Mutational analysis of a minibinder against BAG family molecular chaperone regulator 1

The target was BAG family molecular chaperone regulator 1 from Ciona intestinalis, possibly a single domain of the protein. Its site was a helical surface on which methionine, leucine and valine side chains lay among acidic and basic residues.

Target sequence: NLQISMKITLTVGATRHPVEIPEDATVKDLMQTVVEKCKITPENQKLIHRGVTISSDPEKLLTSCDVKSRSRVMVIGKRYDDGEDVALHNLEMIEKDVRSVMRTFDELHEQIDSIMKGFLDEEHKNKAFKQIKKKLLTSSHLLMQSLETMDQMVLGPEFSNARRIRKTMVDKIQSALTSCDKLVAMVDKFIAV

Starting minibinder, 63 residues: MRSYREYFGEDMTGEEERRYMILVRLYRLRIAIKQLKEYPDSEEDREILREYERQYEELKKLL

All structures and outcomes were computed with a structure prediction model rather than measured, and real binding may differ. Each design was made from the best one so far, called the reference, and compared with it.

1. Methionine 21, in the binder's second helix, was mutated to isoleucine. It had rested against target Met150, Asp151, Arg166 and Val170. Predicted affinity fell, and the starting design remained the reference. The variant could not be placed reliably, perhaps because a shorter, branched side chain could not follow this surface as flexible methionine did.

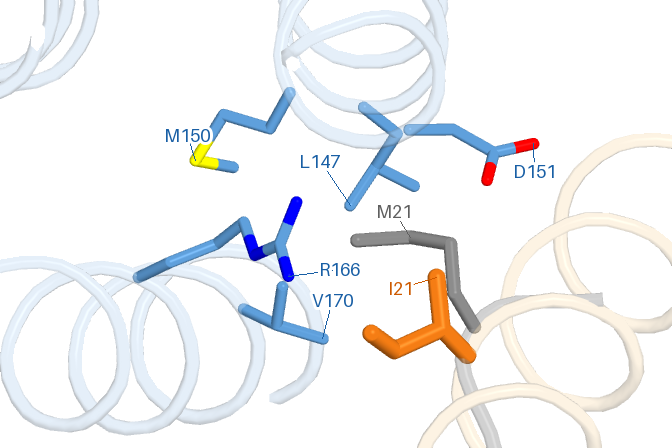
Methionine 21 (gray) to isoleucine (orange), overlaid on the earlier pose, with target Leu147, Met150, Asp151, Arg166 and Val170 in blue. Here and below, any dashes link polar atoms that lie close in one sampled model; a bond that most other predictions lack is treated as absent in the text.

2. Glutamine 35 to glutamate, in the second helix, was combined with glutamate 44 to valine, in the third. Gln35 had contacted target Leu137 and hydrogen-bonded to Asp181, while Glu44 only grazed target Lys134. The design was a far poorer predicted binder and had no dependable pose. A carboxylate facing Asp181 may have been repelled, although neither mutation was tested alone.

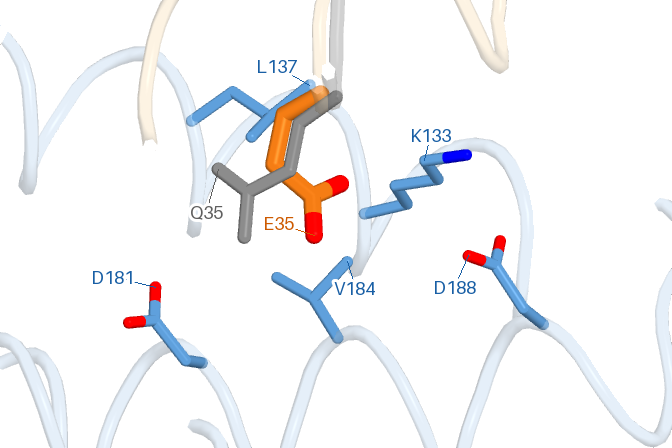
Glutamine 35 to glutamate, overlaid on the earlier pose, near target Leu137, Asp181 and Asp188.

3. Arginine 25 of the second helix was mutated to leucine. It had lain along target Leu147 and Glu148 and formed a salt bridge with Asp151. Computed binding went down. The binder's position became uncertain, plausibly because leucine offered no charge to complement this acidic patch.

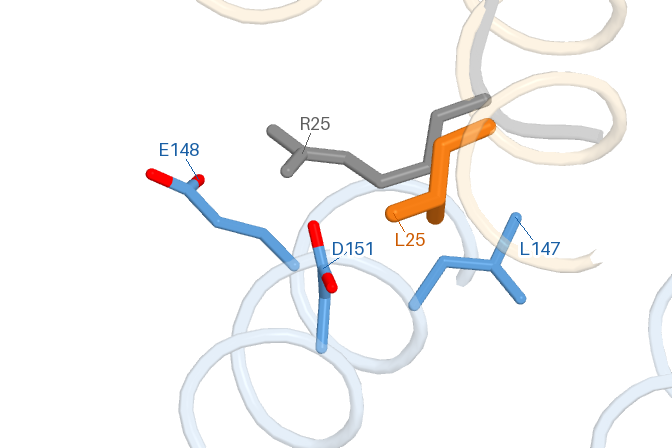
Arginine 25 to leucine, overlaid on the earlier pose, with target Leu147, Glu148 and Asp151.

4. Leucine 29, which sat in the second helix against target Met144, was mutated to histidine. Predicted affinity was lower, and no well-defined complex emerged. A polar ring probably matched the methionine less well than leucine had.

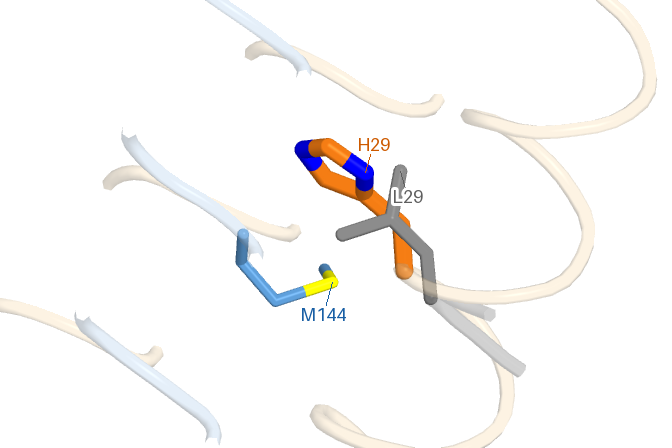
Leucine 29 to histidine beside target Met144.

5. Arginine 28 was mutated to lysine. From the second helix, it had touched target Met144 and Leu177, hydrogen-bonded to Gln174 and Thr178, and formed a salt bridge with Asp181. The result was a poorer predicted binder, without a reliable placement. Charge alone seemed insufficient, since lysine lacks the broad guanidinium group that lets arginine engage several partners at once.

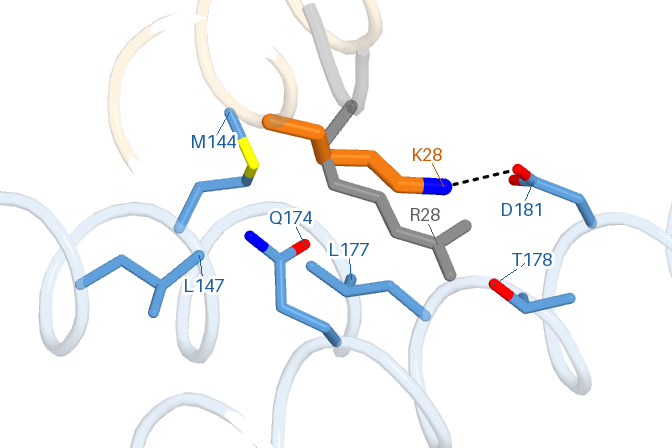
Arginine 28 to lysine among target Met144, Gln174, Leu177, Thr178 and Asp181.

6. Leucine 29, the neighbor of target Met144, was mutated to valine. Predicted affinity fell, and the pose was unresolved. Together with the histidine result, this suggested that the contact depended on leucine's reach and shape as well as its hydrophobicity.

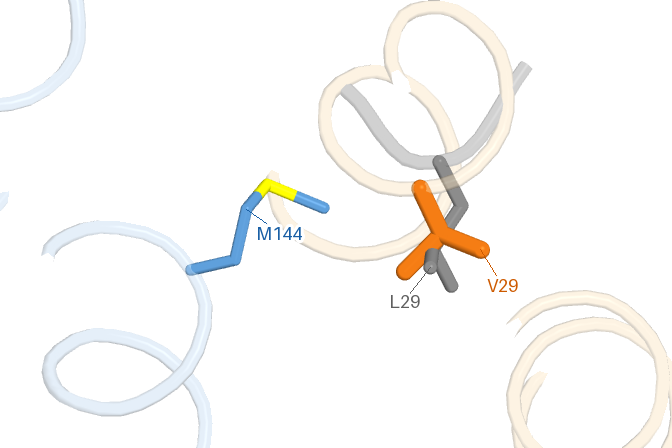
Leucine 29 to valine, overlaid on the earlier pose, beside target Met144.

7. Valine 24 to isoleucine was paired with leucine 29 to glutamine, both in the second helix. Val24 had fitted against target Leu147, Val170 and Gln174, and Leu29 against Met144. Computed binding went down. The binder adopted another pose, with Ile24 on target Met144 and Gln29 just reaching Gln174. Added bulk at position 24 or polarity at 29 could have disturbed the original packing.

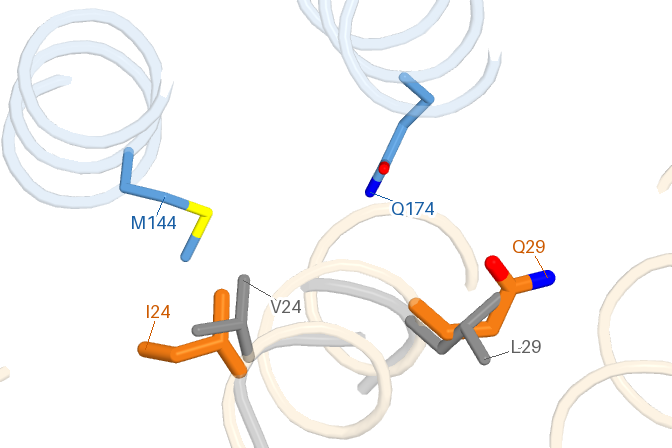
Valine 24 to isoleucine and leucine 29 to glutamine near target Met144 and Gln174, with the old binder overlaid on the new pose.

8. Arginine 28 to tyrosine was combined with glutamate 44 to arginine. Arg28 had bonded to target Gln174, Thr178 and Asp181, whereas Glu44 lay at the edge of Lys134. Predicted affinity was much lower, and no trustworthy pose was found. As with lysine, disruption of the Arg28 network was a likely cause, though position 44 may have contributed.

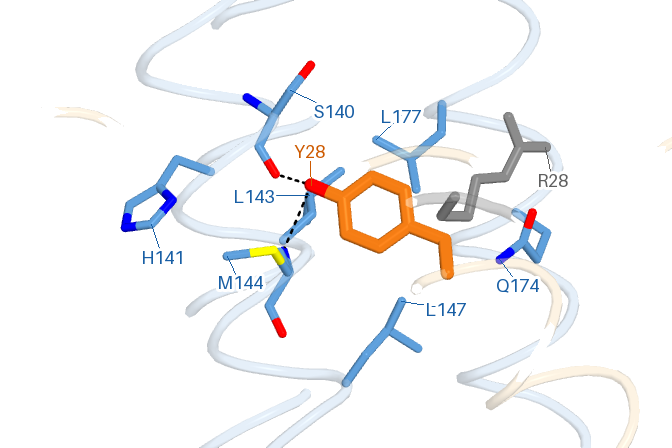
Arginine 28 to tyrosine among target His141, Met144, Leu147, Gln174 and Leu177.

9. Tyrosine 20 to tryptophan, in the second helix, accompanied glutamate 51 to aspartate, in the third. Tyr20 had touched target Val170 and hydrogen-bonded to Asp171, while Glu51 sat near the like charge of target Glu148. Predicted affinity rose, and this design became the reference. Trp20 lay against Lys167 and Val170 without the hydrogen bond, and Asp51 made no persistent contact. Binder Glu17 shifted its packing from target Arg163 to Lys167, and binder Gln55 lost its hydrogen bond to Glu148. The larger ring, reduced repulsion or both may have helped.

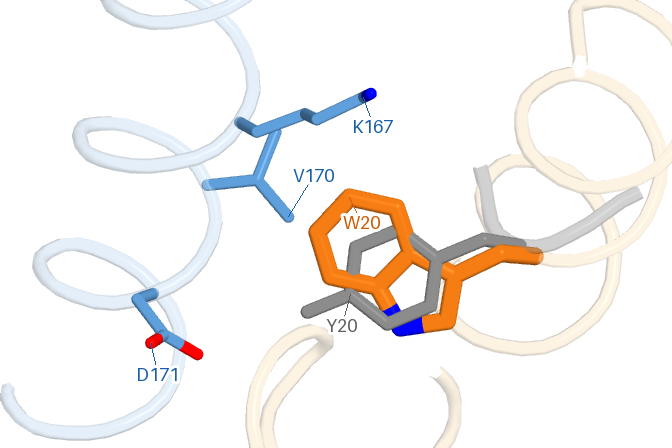
Tyrosine 20 to tryptophan with target Lys167, Val170 and Asp171.

10. Glutamate 38, a second-helix residue close to the similarly charged target Asp188, was mutated to tyrosine. The design was a poorer predicted binder. Its pose changed, bringing Tyr38 against target Pro42 and Glu43. Any relief of repulsion was apparently outweighed, perhaps because the ring suited the original arrangement badly.

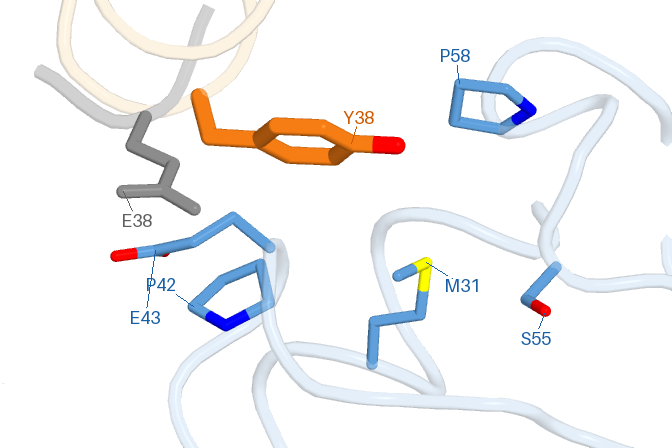
Glutamate 38 to tyrosine near target Pro42 and Glu43, with the old binder overlaid on the new pose.

11. Glutamate 17 to glycine, in the second helix, was paired with serine 42 to asparagine, in a loop. Glu17 had formed salt bridges with target Arg163 and Arg166 and touched Lys167, while Ser42 brushed Lys134. Computed binding was essentially unchanged, and the reference was retained. Neither new residue held a steady contact, and the binder sat differently, which may have compensated for the lost bridges.

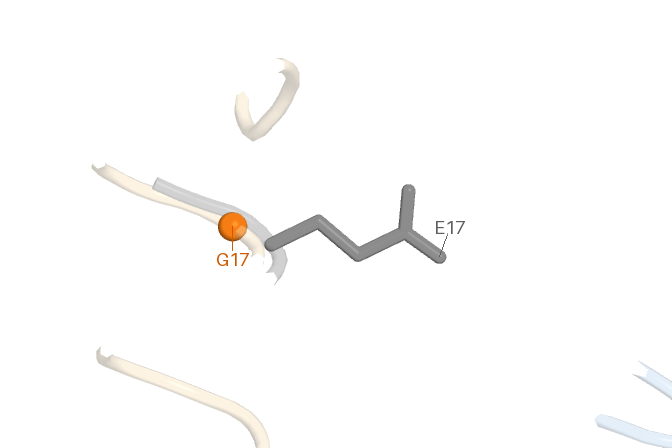
Glutamate 17 to glycine, with the old binder overlaid on the new pose and no target residue near enough to draw.

12. Serine 3, in the binder's N-terminal loop and in marginal contact with target Asp171, was mutated to threonine. Predicted affinity was higher, and Thr3 joined Trp20 and Asp51 in the reference. Threonine touched Asp171 just as lightly, so the contacts did not explain the gain.

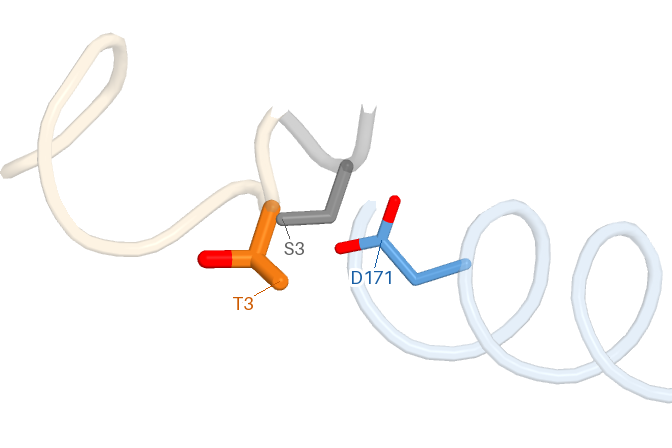
Serine 3 to threonine beside target Asp171.

13. Tyrosine 4 to lysine, in the first helix, was combined with glycine 14 to glutamate, in the second. Tyr4 had leaned on target Lys167 and made a backbone hydrogen bond to Asp171, while Gly14 skimmed Glu43 and Arg163. Predicted affinity fell sharply. In the altered pose, neither new residue kept a target contact. Lysine may have been repelled by Lys167, but the two mutations could not be separated.

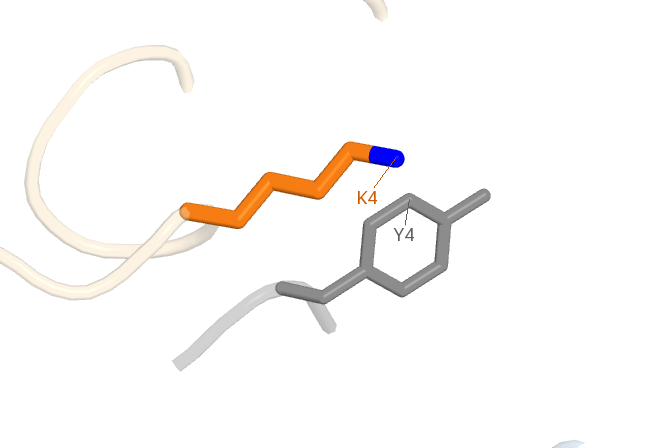
Tyrosine 4 to lysine, with the old binder overlaid on the new pose and no target residue near enough to draw.

14. Tyrosine 39, in the loop after the second helix, was mutated to serine. In the reference it had made only glancing contact with target Lys133 and Asp188. Computed binding went up greatly, and the mutation was carried forward. Ser39 hydrogen-bonded to Lys133, suggesting that the short side chain placed its hydroxyl where the bulky tyrosine could not.

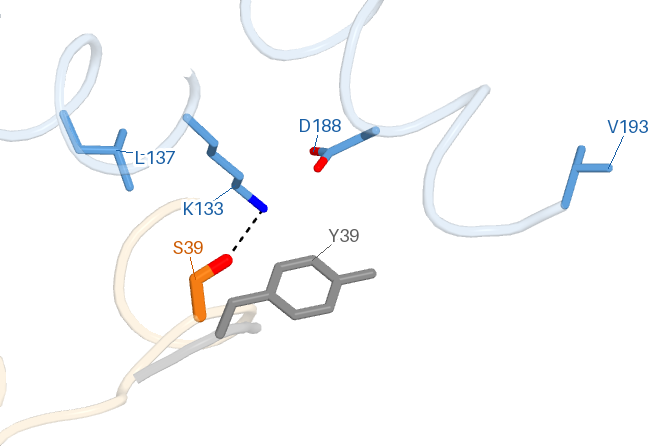
Tyrosine 39 to serine with target Lys133, Leu137, Asp188 and Val193.

15. Tyrosine 4 to phenylalanine was paired with glutamine 35 to tyrosine. Tyr4 had contacted target Lys167, while Gln35 touched Leu137 and hydrogen-bonded to Asp181. Predicted affinity was lower. The binder was repositioned, with Phe4 on target His141 and Met144, and Tyr35 hydrogen-bonded to Asp151 and lying against Arg166, Lys167 and Val170. As in design 2, losing the glutamine may have mattered, though its effect was not isolated.

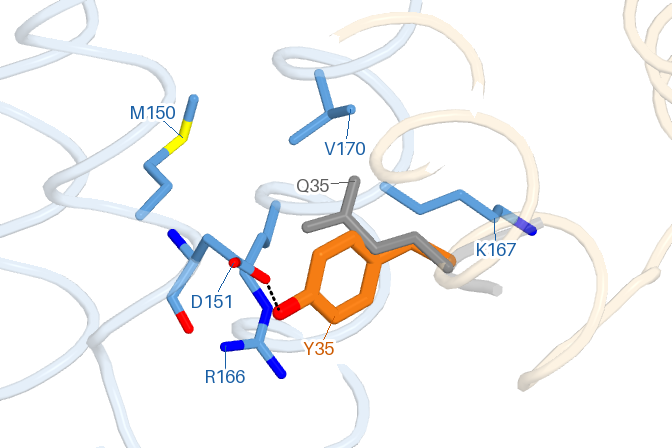
Glutamine 35 to tyrosine near target Asp151, Arg166, Lys167 and Val170, with the old binder overlaid on the new pose.

Design 14 was the best overall, a far better predicted binder than the start, with a confidently modelled interface. It carried serine 3 to threonine, tyrosine 20 to tryptophan, tyrosine 39 to serine and glutamate 51 to aspartate.

Final sequence: MRTYREYFGEDMTGEEERRWMILVRLYRLRIAIKQLKESPDSEEDREILRDYERQYEELKKLL

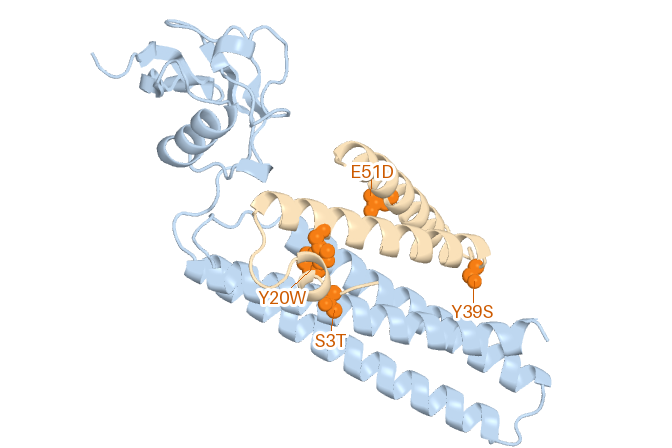
The final complex, with the target pale blue, the binder pale orange and the mutated side chains as orange spheres.

The predictions favored an interface carried by the binder's second helix. Its hydrophobic contacts called for flexible methionine at 21, against target Val170, and leucine at 29, against Met144. Arginines at 25 and 28 complemented target Asp151 and Asp181, with Arg28 also bonding to Gln174 and Thr178. Tryptophan at 20, valine at 24, glutamine at 35 and, outside this helix, tyrosine at 4 and aspartate at 51 were supported only by paired mutations. At the margins, the predictions preferred threonine at 3 and especially a small hydrogen-bonding residue at 39, facing target Lys133. Binder Asp45, Ile48 and Tyr52 also contacted the target but were never varied. The changes to avoid, on this computed evidence, were replacing either arginine, shortening the hydrophobic side chains at 21 and 29, making 29 polar and placing tyrosine at 38.